# Refining a minibinder against an Alteribacter DUF2529 protein

A helical glutamine, polar amid greasy neighbors, marks the middle of the binding site on our target, a DUF2529 domain-containing protein from Alteribacter.

Target sequence: MQKIFLTQLQGLVTKMNDTYEGAFEDGARLMAQSIVSGGRIGIYASGDMEGVVSQAIKGVDRLEGVVEISSTLDESFSEMDTVLLFSPSPNEAATCMLADQLRERGVSTVAVYTGEKRDDSPSLEDLADAAIDLGVTRGLIPGDDGRRKGQPRLLVALYAYYTLYFTVEEILEEHR

Starting minibinder: MSAAERERERRIRFLRKQIPILRIGLRRLRRDPSSSDAEERERRIQALIGFLKFLDRELRELE

Folding the sequences together gives this model.
């Protein structure tokens, strides 16, 4: 069971990084631009993706100067800043409203989300400056009664965080 | 429109948005020396110039 989970998880993160290589680079360049300009990196996460906020603020590999954002946008955010948005749905109303408010202010946005897209409402794919779909829909392990276990959403989101983190470090190193 | 053409258009839109923001950041950093260490400020100025050169070149190649 653990070996199957690991193999499936590796497949998910590989596919995500290959499919969204350009979006990861764009997102990391937005972040690097803000860091160099003396701007801030904001982070907003909803649902089980809130675990990424703890890594970004308190982890060994944390983003220095990162601030957690609520759904009520701080008036001090401007075009010098970048905000990371983590959501378990591309159409989540609160996150999409925040993304739209950030866009109106010229704040750069990097969205990391997963789940089935609905065409009847605004999507983070269309609202954000860089958009990354984790490709996670359900748990990786079949259960006894057809229920699935091993939902990897937070693990893949943390992997996406590290992809951004390392890409930012590479960009900053290249331009020292 | 092919997948390659959609990616090209996406890159152009992204670059056209970001290049002006970089120029604003550079202007602000040059005009406000009082809030940071002069050596650190100069490093940031040179980094922004490098970012701008990189993005300007990519945009020219795509247009």
């Amino acid at each position: 069971m653990q070996k199957i989970f690991l193999t499936q998880l590796q497949g998910l993160v590989t596919k995500m990084n290959d499919t969204y290589e350009g979006a990861f680079e764009d997102g990391a360049r937005l972040m690097a631009q803000s860091i160099v300009s003396g701007g801030r990196i904001g982070i907003y996460a909803s649902g089980d993706m809130e675990g990424v906020v703890s890594q970004a603020i308190k982890g060994v590999d944390r983003l220095e100067g990162v601030v957690e954002i609520s759904s009520t946008l701080d008036e001090s955010f401007s075009e010098m800043d970048t905000v990371l948005l983590f959501s378990p749905s591309p159409n989540e109303a609160a996150t999409c409203m925040l993304a739209d408010q950030l866009r109106e202010r010229g704040v750069s946005t990097v969205a990391v989300y997963t789940g089935e897209k609905r065409d009847d409402s605004p999507s983070l794919e269309d609202l954000a400056d860089a958009a990354i779909d984790l490709g996670v829909t359900r748990g990786l392990i079949p259960g006894d009664d057809g229920r699935r276990k091993g939902q990897p959403r937070l693990l893949v989101a943390l992997y996406a965080y590290y992809t951004l983190y390392f890409t930012v470090e590479e960009i900053l190193e290249e331009h020292r | 429109m092919s997948a390659a053409e959609r990616e090209r258009e996406r890159r152009i839109r992204f670059l056209r948005k970001q290049i002006p923001i970089l120029r604003i950041g550079l202007r602000r950093l040059r005009r406000d020396p009082s809030s940071s260490d002069a050596e650190e400020r100069e490093r940031r100025i040179q980094a922004l110039i490098g970012f701008l050169k990189f993005l300007d070149r990519e945009l020219r190649e795509l247009e």

That glutamine is Gln33, and the 63-residue binder approaches it with two helices. All structures and binding effects here are computed rather than measured. Each candidate is made from the working design, the best so far, and replaces it only if predicted to bind better.

## Candidate 1

We begin on binder helix 1, with methionine in place of Arg11, which pairs with target Asp26, and phenylalanine in place of Ile21, which touches target Glu79. Predicted binding after these substitutions is greatly reduced. No reliable pose emerges, so the lost charge, the added bulk or both could be responsible.

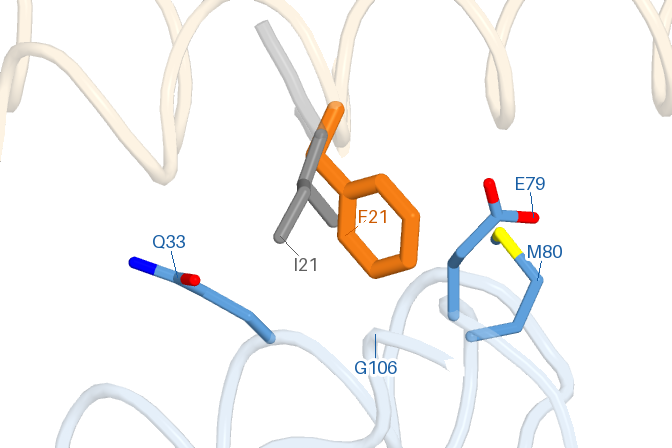
Phenylalanine (orange) in place of Ile21 (gray), with target Gln33, Glu79, Met80 and Gly106 in blue. Here and below, any dashes link polar atoms that lie close in one sampled model; the text goes by what most predictions agree on, which may be fewer bonds.

## Candidate 2

On helix 2, phenylalanine goes in place of Leu48, which rests against target Val36. Judged against the working design, this candidate's modelled hold is far looser. Its placement is uncertain, and the rigid ring may simply not fit.

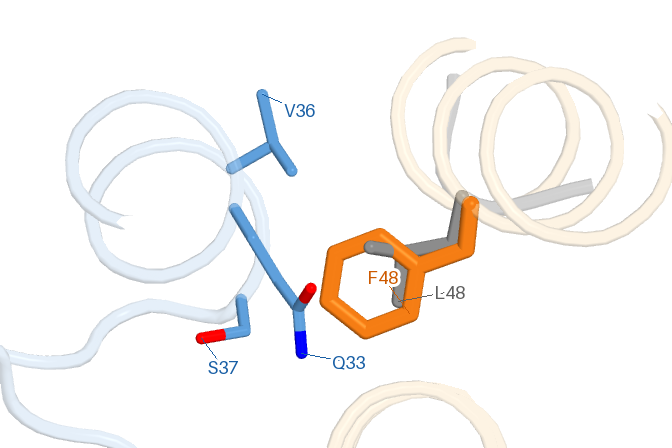
Phenylalanine in place of Leu48, near target Gln33, Val36 and Ser37.

## Candidate 3

Tyrosine goes in place of Phe14, which lies against target Asp26 and Leu30, and arginine in place of Leu48, beside target Val36. Per the model, the pair probably impairs recognition severely. No dependable pose results. Either polar group might be costly to bury.

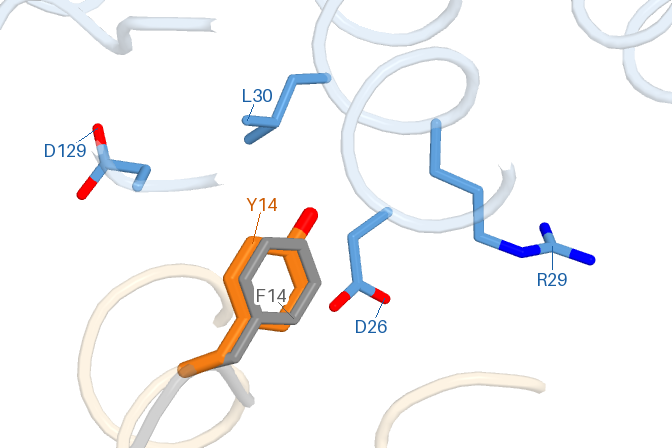
Tyrosine in place of Phe14, overlaid on the earlier pose, near target Asp26 and Leu30.

## Candidate 4

Next comes tyrosine in place of Phe54, which leans on target Arg29. For predicted binding, this substitution is neutral. Tyrosine keeps the contact, and its hydroxyl apparently adds little.

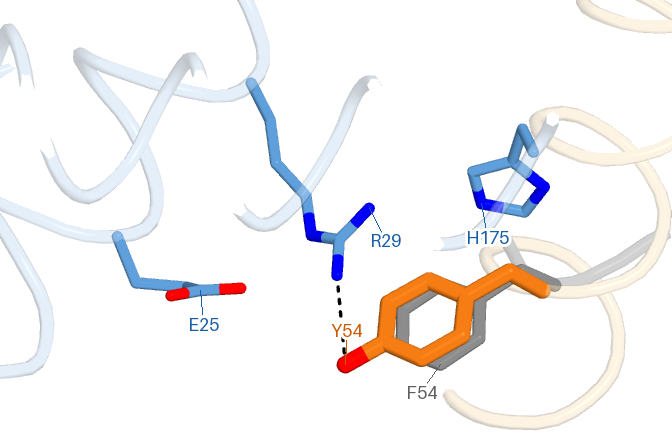
Tyrosine in place of Phe54, near target Glu25, Arg29 and His175.

## Candidate 5

Isoleucine in place of Phe54 removes the ring beside target Arg29. This candidate is expected to bind more avidly than the working design, and is carried forward. Isoleucine only grazes target Arg29 and His175, so contacts do not explain the gain.

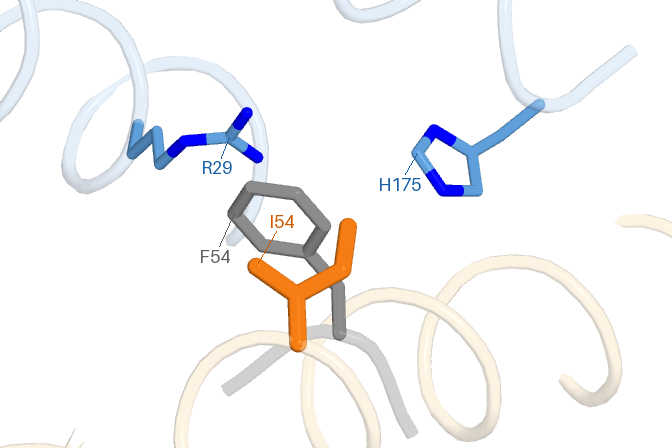
Isoleucine in place of Phe54, near target Arg29 and His175.

## Candidate 6

Tryptophan goes in place of Leu55, which has no consistent partner on the target. Predicted binding after this substitution is greatly improved, and it is kept. The indole reaches target Arg29 and binder Leu48 meets target Gln33, although binder Arg10 loses its salt bridge to target Asp26. The larger side chain probably fills unused space.

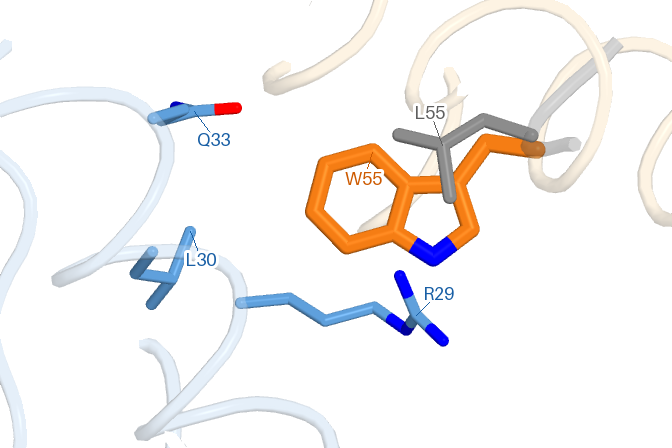
Tryptophan in place of Leu55, near target Arg29, Leu30 and Gln33.

## Candidate 7

Consider lysine in place of Ile24, which touches target Met80. Against the working design, the modelled hold is neither firmer nor looser. Lysine still touches Met80 and adds a salt bridge to target Glu79, perhaps offset by the cost of shedding water.

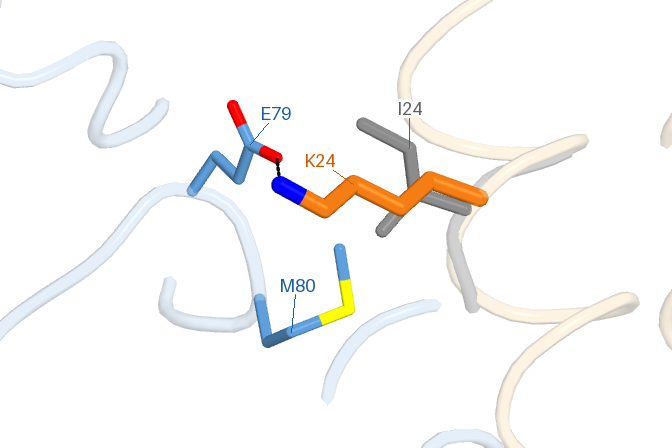
Lysine in place of Ile24, near target Glu79 and Met80.

## Candidate 8

Asparagine goes in place of Leu22, which rests on target Gln33, and phenylalanine in place of Arg43, which brushes target His175. Per the model, the pair probably enhances recognition, and both join the working design.

Asn22 hydrogen-bonds to target Gln33, while Phe43 nestles against target Val36, Leu172, His175 and Arg176. Binder Lys17 gains contact with target Gly106 and the Val107 backbone, and binder Glu40 pairs with target Arg176. Better polar matching and broader packing may both help, but neither substitution can be credited alone.

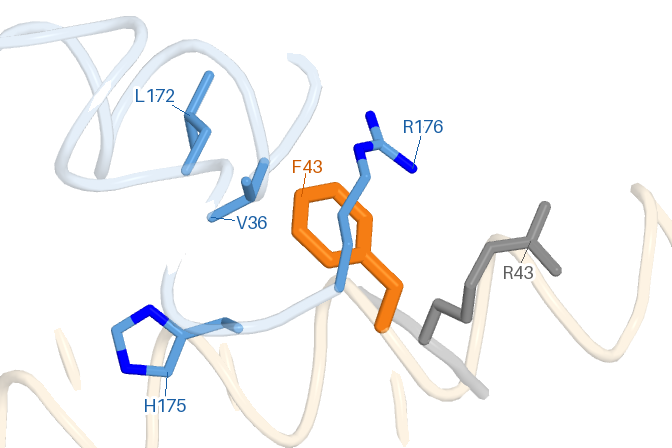
Phenylalanine in place of Arg43, near target Val36, Leu172, His175 and Arg176.

## Candidate 9

Leucine goes in place of Gln18, which touches target Leu30 and hydrogen-bonds to target Gln33 and Ser108. For predicted binding, this is strongly detrimental. Leucine meets target Arg29 and Leu30, with a backbone hydrogen bond to Gln33, but the Ser108 bond disappears, as does binder Lys17's bond to target Val107. New salt bridges elsewhere apparently cannot replace this polar network.

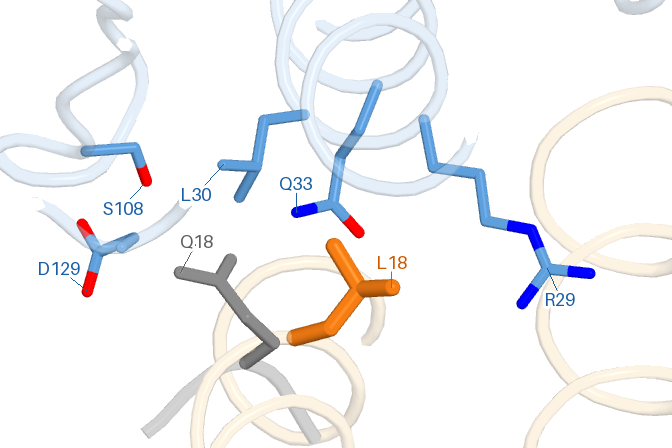
Leucine in place of Gln18, near target Leu30, Gln33 and Ser108.

## Candidate 10

Tyrosine goes in place of Trp55, which now spans target Arg29, Leu30 and Gln33. This candidate is expected to bind about as well as the working design, so tryptophan stays. Tyrosine retains only the Arg29 contact, suggesting that a ring there supplies most of the benefit.

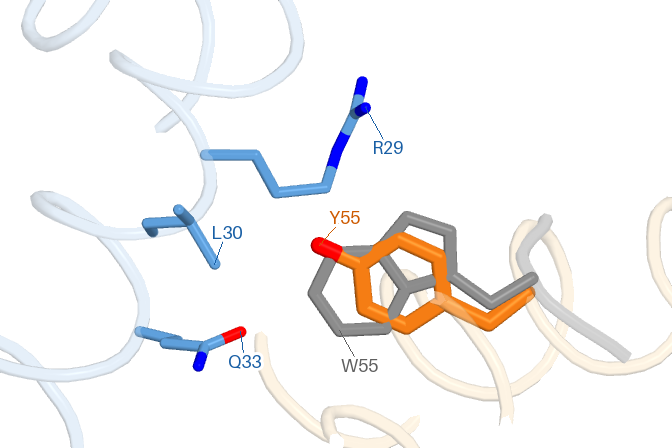
Tyrosine in place of Trp55, near target Arg29, Leu30 and Gln33.

## Candidate 11

Glutamine goes in place of Glu40, the partner of target Arg176, and valine in place of Ala47, which touches target Val36 and His175. Predicted binding afterward is essentially unchanged. Valine keeps alanine's partners, while glutamine loses the salt bridge, which may be dispensable unless valine compensates.

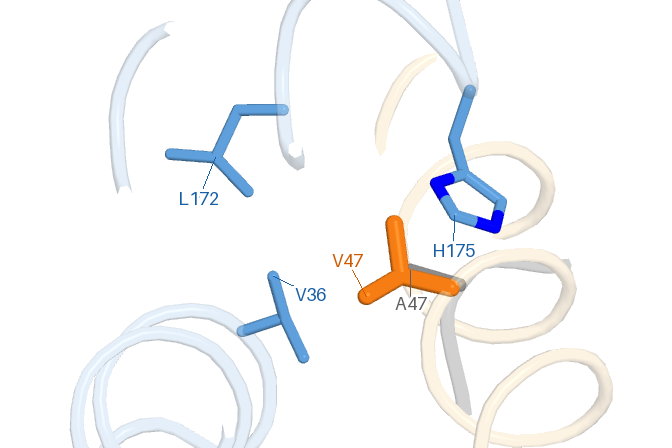
Valine in place of Ala47, near target Val36, Leu172 and His175.

## Candidate 12

Now take glutamine in place of Arg44, which lies along target Val36. Judged against the working design, the computed hold is about equally firm. Glutamine makes the same contact, so charge seems unimportant here.

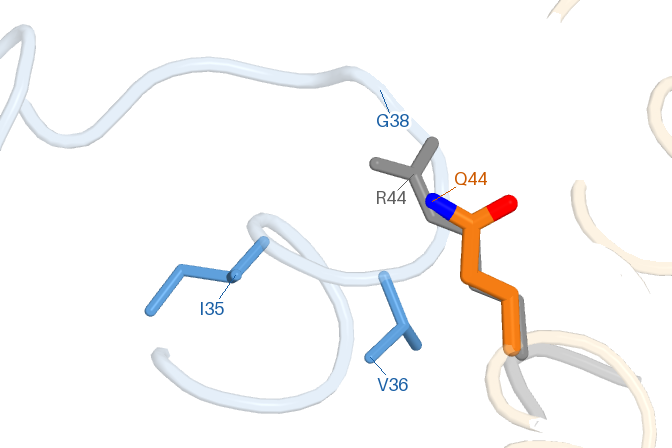
Glutamine in place of Arg44, near target Ile35, Val36 and Gly38.

## Candidate 13

Methionine goes in place of Lys17. On the target, this lysine touches Gly106, hydrogen-bonds to the Val107 backbone and forms a salt bridge with Asp129. Per the model, the substitution probably impairs recognition severely. Methionine only skims Asp129, and some helix 2 packing slips. The two side chains are similar in length, so the missing ammonium group is the likely cause.

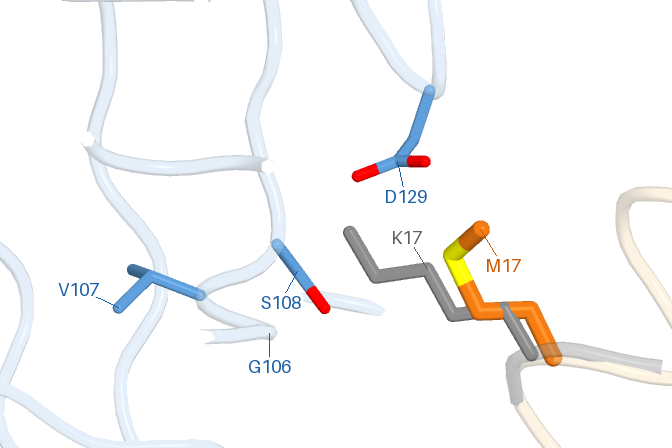
Methionine in place of Lys17, near target Gly106, Val107 and Asp129.

## Candidate 14

Asparagine goes in place of Arg10, which grazes target Glu125, Asp126 and Asp129, and tyrosine in place of Lys17, the partner of Asp129. For predicted binding, the pair is highly detrimental. Asn10 makes no lasting contact. Tyr17 hydrogen-bonds to the backbone of target Gly106, probably a poor exchange for the salt bridge.

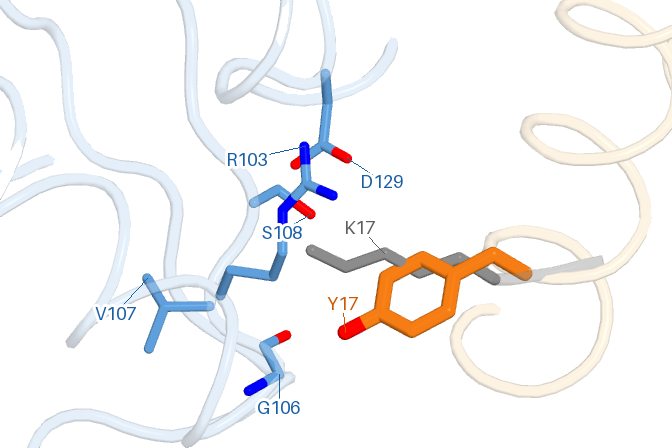
Tyrosine in place of Lys17, near target Gly106, Val107 and Asp129.

## Candidate 15

Glutamine in place of Arg10 and methionine in place of Lys17 remove the same charges near target Asp129. This candidate is expected to bind far less avidly than the working design. Gln10 finds no steady partner, and Met17 scarcely reaches Asp129. As candidate 13 suggests, losing the lysine could suffice to explain this.

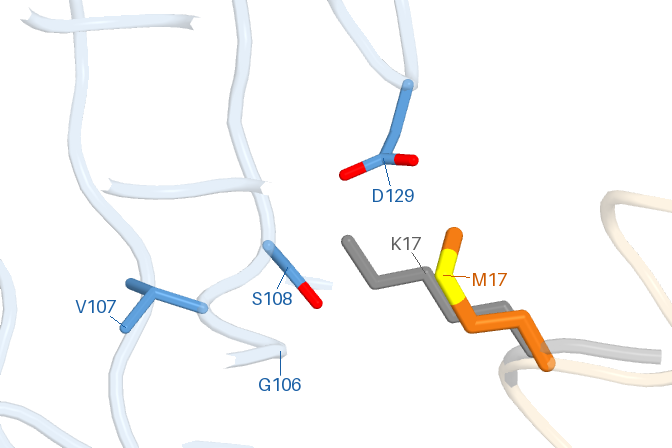
Methionine in place of Lys17, near target Gly106, Val107, Ser108 and Asp129.

## Candidate 16

Glutamate goes in place of Phe43, which covers the patch around target Leu172, and asparagine in place of Phe51, which contacts target Arg29, Ala32, Gln33, Ile171 and His175. Predicted binding after these substitutions is sharply reduced. Glu43 merely brushes target His175 and Arg176, and Asn51 keeps only target Arg29, adding a hydrogen bond to it. Lost hydrophobic burial is plausible, though each position's share is unknown.

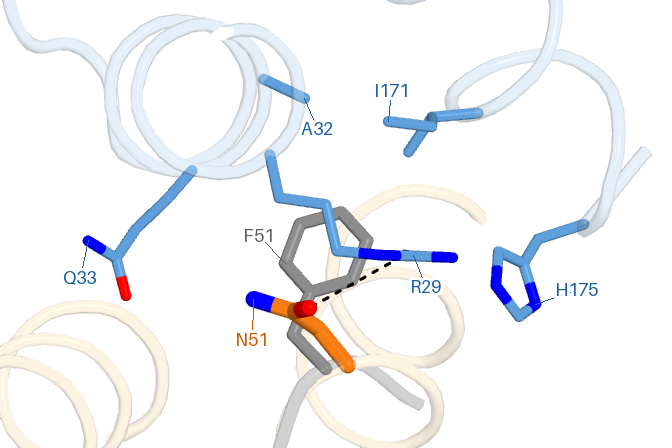
Asparagine in place of Phe51, near target Arg29, Ala32, Gln33, Ile171 and His175.

## Candidate 17

Threonine goes in place of Gln18, which bonds to target Gln33 and Ser108, and aspartate in place of Phe43, on the target's Leu172 patch. Against the working design, the modelled hold is much looser. Thr18 touches target Leu30 without those hydrogen bonds, and Asp43 hardly reaches target His175. Both may be too short, and aspartate's charge probably suits the greasy patch poorly.

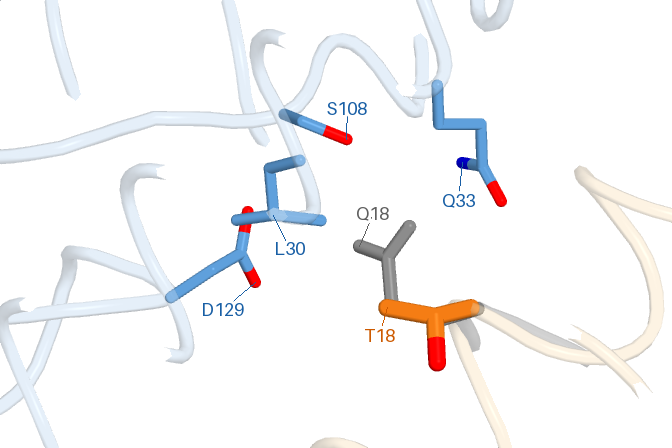
Threonine in place of Gln18, near target Leu30, Gln33 and Ser108.

## What this target wants

The best design is candidate 8, predicted to bind far better than the start, with a confidently modelled interface. It carries asparagine in place of Leu22, phenylalanine in place of Arg43, isoleucine in place of Phe54 and tryptophan in place of Leu55.

Final sequence: MSAAERERERRIRFLRKQIPINRIGLRRLRRDPSSSDAEEREFRIQALIGFLKIWDRELRELE

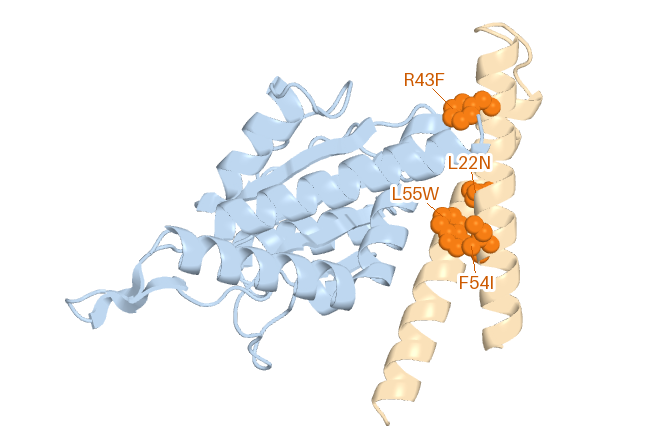
The final complex, with the target pale blue, the binder pale orange and the substituted side chains as orange spheres.

On binder helix 1, the predictions favor precise polar contacts: lysine at 17 for target Asp129 and the Val107 backbone, and glutamine at 18 for target Gln33 and Ser108, possibly helped by asparagine at 22.

On helix 2, they favor hydrophobic packing: tryptophan or tyrosine at 55 against target Arg29, leucine at 48 against target Val36, and isoleucine over a ring at 54. Phenylalanines at 43 and 51 also appear favored around target His175, though that evidence comes from paired substitutions.

Binder positions 24, 40, 44 and 47 tolerate the changes tried. The predictions argue against removing the charge at 17 or the amide at 18, placing a bulky ring at 48, or trading the rings at 43 and 51 for small polar or acidic side chains.